Designing a minibinder against a possible transcriptional regulator

The chemical problem at this site was to cover a largely apolar surface, built from helices and a loop, while accommodating the arginines and glutamate among its hydrophobic side chains. The target was a possible transcriptional regulator from the Terrabacteria group, and the binder was a three-helix design of 65 residues. All structures and binding outcomes here were computed, not measured.

Target sequence: MTGLSNYFRTRAALVTGTVDAIVEREMSEVGVLAPTSAEDLVDALCGLIDYTNVANRTVTAARLVLFLEASHDPALREALARGRAAMEASAVSAFHRLGARDPQTAATAVMACAEGLILHRIARHDTADPRPTFELVVRAAVS

Starting binder: SLEDLKLIIGASVLKVMLAPPGMSREEAEEILEELVYETGEDMGVEITDEDMDDALDVLREIMFN

Computed backbone of the complex, before any changes:
Amino acid sequence: MTGLSNYFRTRAALVTGTVDAIVEREMSEVGVLAPTSAEDLVDALCGLIDYTNVANRTVTAARLVLFLEASHDPALREALARGRAAMEASAVSAFHRLGARDPQTAATAVMACAEGLILHRIARHDTADPRPTFELVVRAAVS
Amino acid sequence: SLEDLKLIIGASVLKVMLAPPGMSREEAEEILEELVYETGEDMGVEITDEDMDDALDVLREIMFN
């Protein structure tokens, strides 16, 4: 019995389904530790970097390749945009709860920071501790 | 879980699909098997023979139908 072949019957379904699964898992990792302070949020973000570096290197590398391919594939672009919007909404809510003056800008900054750190680990083999970087951005946003 | 398997299989098949063209079916399947087991190990998910059959069915349908 091949339950997964029903989900992945076409290239478009495979692309969309895989991107949705990646986003779902990343949101679950962040949402599991619902932050109650700036420190809790930094801890969650560091955990996400560790998750992408240790537990899911192959999946994370695939995500970056798919991101680059989005210019050529409308279904991929739409799926990535949907996933990014969901992640952004979650980050905005977290910063709003923490009293950030501009939760939208804070969410944008922290998401760009995380993506850059992940890119550096995958592309440059840079294993620098992400905590000082996240502390800089998060504390500035909620100060 | 089913969501974990979707992720493992989907990402692995996509990596094979996005590789440079010219790969034989046998080469693609061998690479897929390695990717699925490697990704499962990275995520702490045990890949059964049935899971591998599912992954191969997906690859065959999309790339070699």

At the start, binder helix 1 supplied most of the interface. Its L7 lay against target A21, I22 and V59, its I9 against target L4 and F8, and its L14 against target L14, V15, T18 and L66. Each trial altered the best design so far, the incumbent, and was compared with it.

Trial 1. With G10A+E38K in place, the target was predicted to be engaged worse than by the incumbent. Binder G10 had only grazed target F8, L14 and T18, and binder E38 had made no lasting contact. The variant could not be placed reliably on the target, so no new contacts explained the loss, and neither change could be singled out.

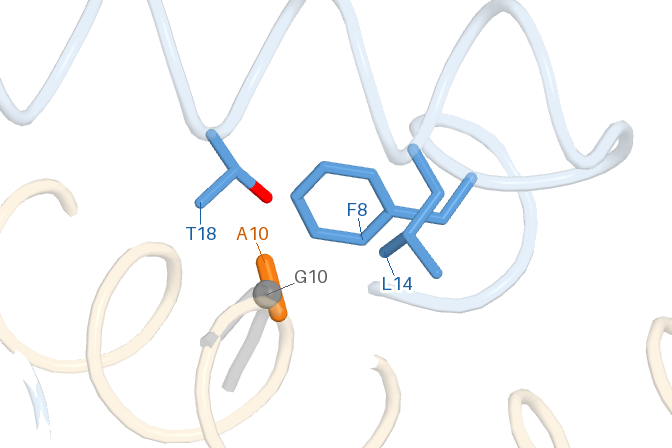
G10A beside target F8, L14 and T18, with the old side chain in gray, the new one in orange and target residues in blue. Each close-up shows one of several predicted models, with close polar atoms joined by dashes; the discussion ignores those that don't recur across predictions.

Trial 2. After D42S+D57N+I62K, the modelled binder held the target more loosely than the incumbent did. Binder position 42 exchanged a salt bridge with target R57 for a hydrogen bond to the backbone of target A55, while N57 brushed target S5. Binder I62 had rested on target T10 and L14; lysine instead hydrogen-bonded to the backbone of target F8 and R9 and lay along T10 and R11. Binder K6, V13 and M17 each lost a contact, so the new polar interactions may not have repaid the lost packing.

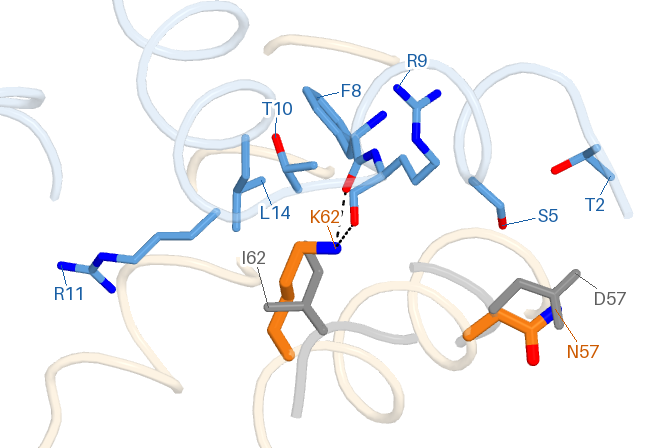
I62K and D57N with target T2, S5, F8, R9, T10, R11 and L14.

Trial 3. When the binder carried D4E+G10A, its predicted affinity fell. Binder D4 had formed a salt bridge with target R25, but no trustworthy pose emerged to show whether the longer glutamate kept it. G10A, shared with trial 1, came under suspicion because a methyl group might crowd the nearby target surface, although it had not been tested alone.

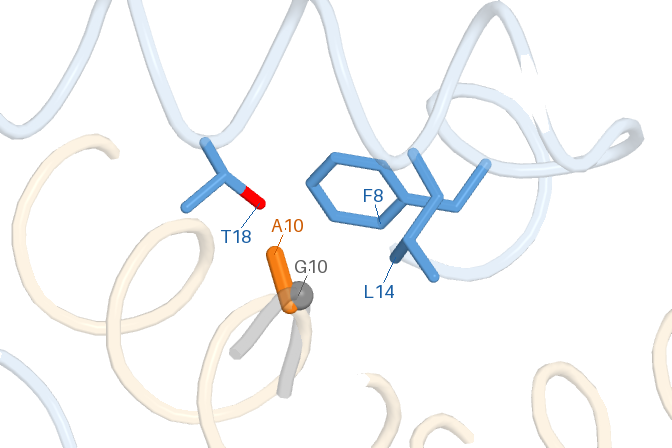
G10A near target F8, L14 and T18.

Trial 4. Introduced into the binder, G10L+L35R severely compromised the computed affinity. Binder L35 had made only glancing contact with target T58, and again the variant had no dependable pose. Leucine may have been too bulky for the space at binder G10, though putting a charge in place of L35 could also have disturbed the binder's own fold.

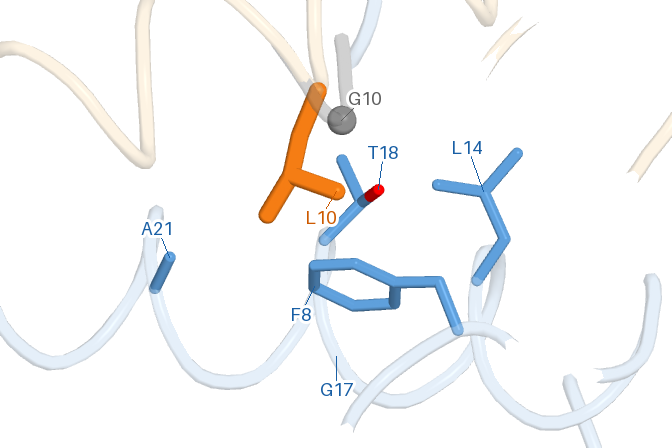
G10L with target F8, L14, G17, T18 and A21.

Trial 5. With A11V+E61H in place, predicted engagement was better than the incumbent's, and both changes were carried forward. Binder A11 had touched target V59, whereas valine reached target T18, I22 and A62. Binder E61 had scarcely met target R9, whereas histidine lay against it and hydrogen-bonded to its backbone. Binder D42 and M43 also gained contacts with target T58 and V59, though K6 and I62 lost some packing. Fuller apolar contact and the grip on the loop were both plausible contributors.

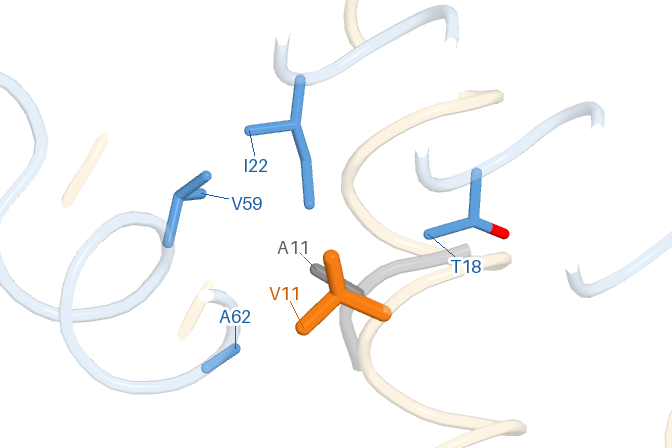
A11V among target T18, I22, V59 and A62.

Trial 6. After M17L, the binder was expected to hold the target about as tightly as the incumbent, and the change was not kept. The methionine had lain across target R11 and L14, which the shorter, branched leucine hardly reached. That packing apparently contributed little.

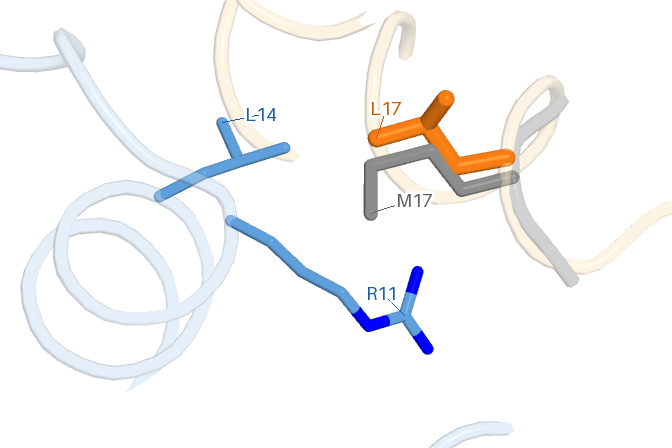
M17L beside target R11 and L14.

Trial 7. When the binder carried V11I, its predicted affinity rose, making this the new incumbent. The side chain kept target A62 and exchanged target T18 and I22 for V59. Binder K6 and I62 recovered their contacts with target F8 and L14, while binder K15 left target A62 and binder D42 lost its hydrogen bonds to target T58. The gain belonged to this single change, perhaps because the larger branched side chain seated the whole binder better.

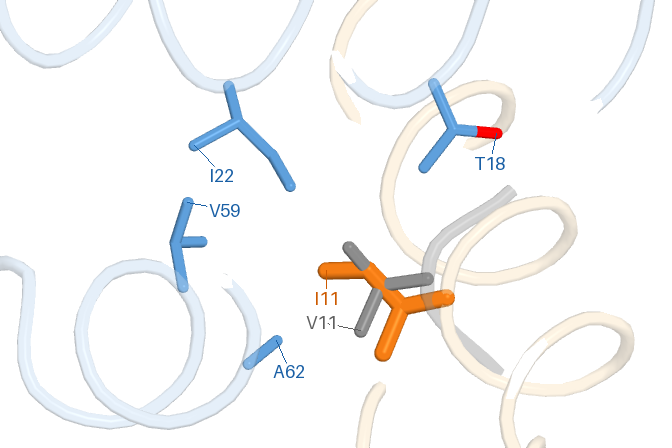
V11I among target T18, I22, V59 and A62.

Trial 8. Introducing I9V+G10A gave a computed affinity far below the incumbent's. Valine preserved the contact of binder position 9 with target L4, and alanine pressed on target F8 and T18, which glycine had only skimmed. Binder helix 3 gained contacts, but on helix 1, L2 lost target L4 and L7 lost target A21. This suggested that the methyl group propped helix 1 away from the target, although shortening I9 could have contributed.

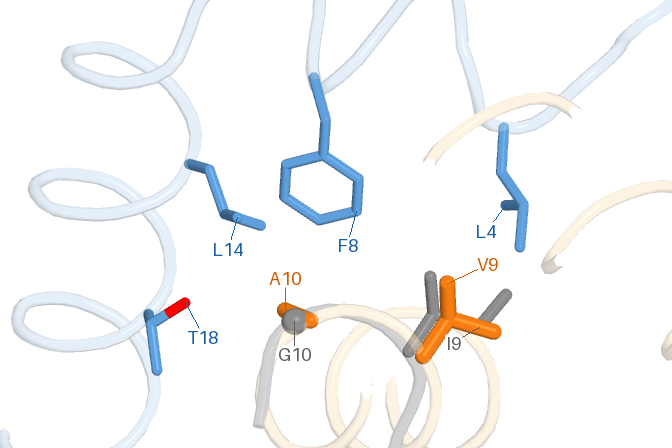
G10A and I9V with target L4, F8, L14 and T18.

Trial 9. With D42S in place, the modelled target was engaged about as well as by the incumbent, which was retained. Serine kept the aspartate's contact with target T58 and added a hydrogen bond to it. In this background, the negative charge at binder position 42 seemed dispensable.

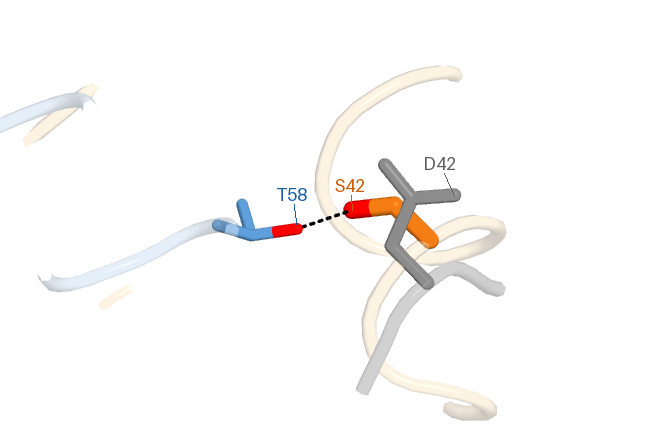
D42S beside target T58.

Trial 10. After K6F+I11A, the predicted hold on the target was far looser than the incumbent's. Phenylalanine kept the lysine's contacts with target L4, Y7 and F8 and added G17 and A21, while alanine retained target V59 but lost A62. Binder L2, D42 and M43 also lost packing. Given trial 7, shrinking position 11 was a likely cause, but the aromatic ring could have been costly too.

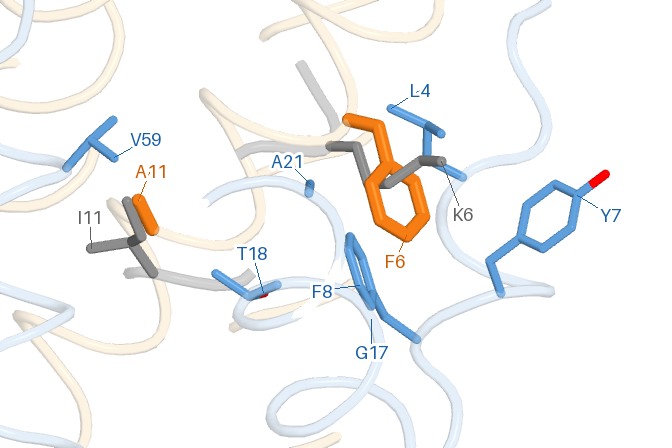
K6F and I11A with target L4, Y7, F8, G17, T18, A21 and V59.

Trial 11. When the binder carried L7R, its computed affinity fell steeply. Leucine had nestled among target A21, I22, R25 and V59. Arginine hydrogen-bonded to the backbone of target A21, but gave up I22 and V59 and brought its positive charge close to target R25. Lost hydrophobic contact and repulsion probably acted together.

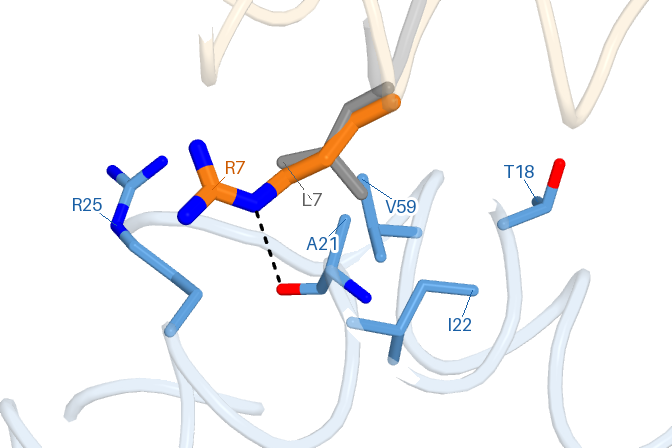
L7R with target T18, A21, I22, R25 and V59.

Trial 12. Introduced together, K6I+D42P improved the predicted affinity, and both passed into the incumbent. Binder K6 had touched target L4, Y7 and F8, whereas isoleucine kept only Y7. Proline merely brushed target T58, against which the aspartate had packed. These sparser contacts did not explain the gain, and neither change could be credited alone.

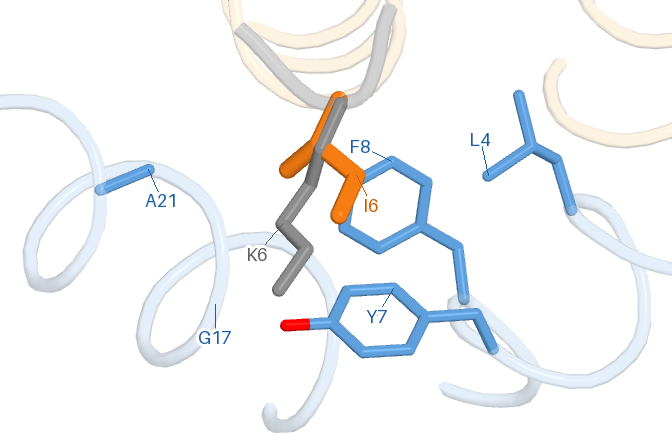
K6I with target L4, Y7, F8, G17 and A21.

Trial 13. With D4S+E50Y+D51N in place, modelled engagement was far worse than the incumbent's. Serine abolished the salt bridge from binder D4 to target R25. On binder helix 3, the tyrosine found target M1, while position 51 still had no stable partner. Binder I11 and T39 gained contacts, and M43 lost target V59. The missing salt bridge was the most obvious suspect, though it was not isolated.

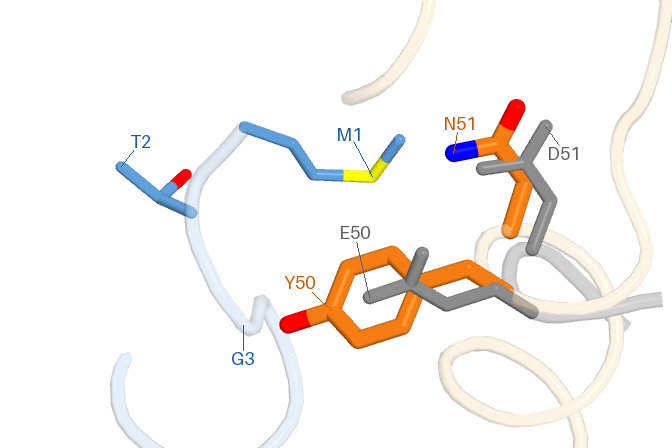
E50Y and D51N near target M1, T2 and G3.

Trial 14. After G10H+E50M, the binder was predicted to hold on far more loosely than the incumbent. Histidine pressed against target T18, methionine reached target N6, and the binder shifted on the surface. Binder L7, I9 and L18 lost target I22, F8 and E69, respectively. Losses along so much of helix 1 fitted the idea that a side chain at position 10 acted as a wedge.

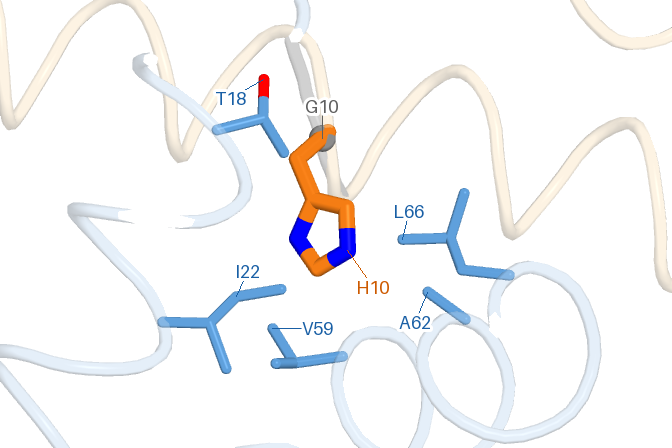
G10H with target T18, I22, V59, A62 and L66, the old binder superposed on the new pose.

Trial 15. When the binder carried E50M alone, its expected affinity fell. Neither glutamate nor methionine made a persistent target contact, so local interactions did not explain the decline, although binder M43 lost target V59. The drop was smaller than in trial 14, implying that G10H had done additional harm there.

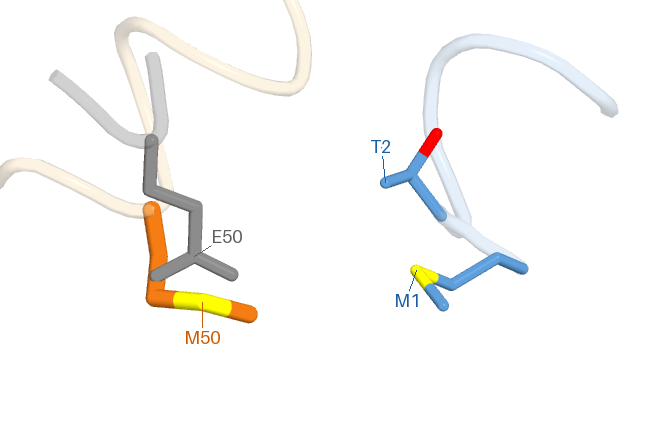
E50M near target M1 and T2.

Trial 16. Introducing M17E+L18I+D54N improved the computed affinity, and all three changes were kept. Glutamate gave up the methionine's contact with target L14, but stayed against target R11 and formed a salt bridge with it. Isoleucine met target E69 as leucine had. Binder position 54 went from packing against target L4 to skimming M1 and T2, and binder I62 lost target R11. The new charge pair was an attractive explanation, but its share could not be separated.

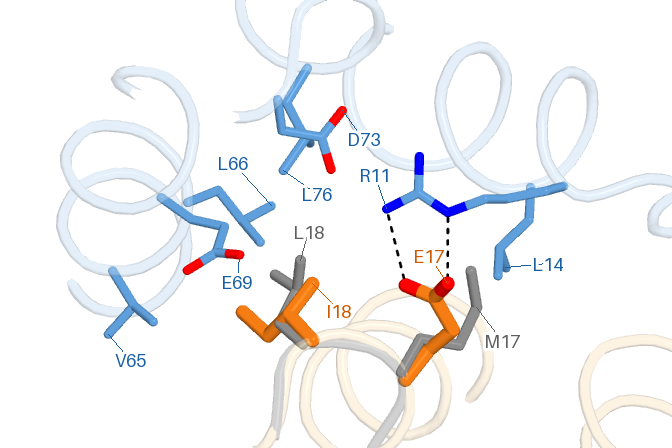
L18I and M17E with target R11, L14, V65, L66, E69, D73 and L76.

Trial 17. With I9K in place, the target was predicted to be engaged far worse than by the incumbent. Binder I9 had rested against target F8, and the variant yielded no reliable pose to inspect. The cost of burying a charge beside that apolar ring was a reasonable guess at the cause.

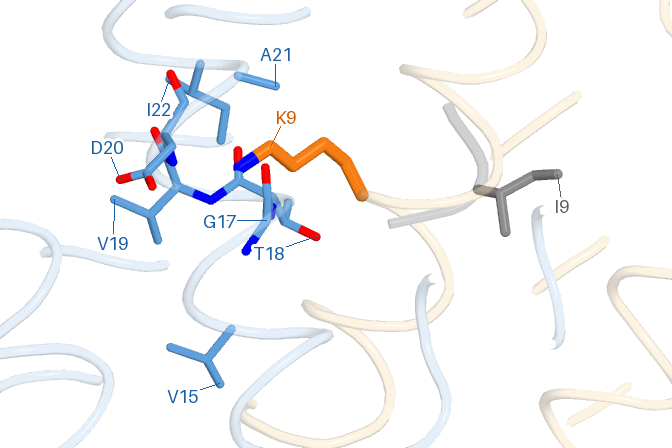
I9K with target V15, G17, T18, V19, D20, A21 and I22, the variant superposed on the earlier design's pose.

The best design overall came from trial 16. It differed from the start by K6I+A11I+M17E+L18I+D42P+D54N+E61H and was predicted to bind far better, with a confidently modelled interface.

Final binder: SLEDLILIIGISVLKVEIAPPGMSREEAEEILEELVYETGEPMGVEITDEDMDNALDVLRHIMFN

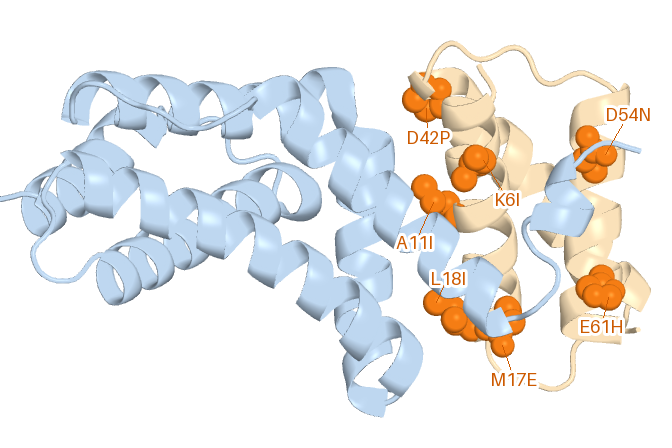
The whole final complex, with the target in pale blue, the binder in pale orange and side chains that differ from the start as orange spheres.

The predictions favored a binder that laid an aliphatic face of helix 1 close against this target. Binder L7 covered target A21, I22 and V59, binder I9 met target F8, and binder I11 met target I22 and A62, with isoleucine preferred over valine. Binder V13 and L14, never varied, extended that face over target L14, V15, T18 and L66, while V58 and I62 added packing from helix 3. Glycine was favored at binder position 10: every variant that replaced it fared worse, though each carried another change.

Around this core, the favored design paired binder D4 and E17 with target R25 and R11, and hydrogen-bonded binder H61 to the backbone of target R9, all supported only by combined changes. Binder position 42 appeared tolerant. The predictions argued against positive charge at binder positions 7 and 9 and methionine at 50, and, less directly, against any side chain at 10, a small one at 11, lysine at 62 or losing the acid at 4.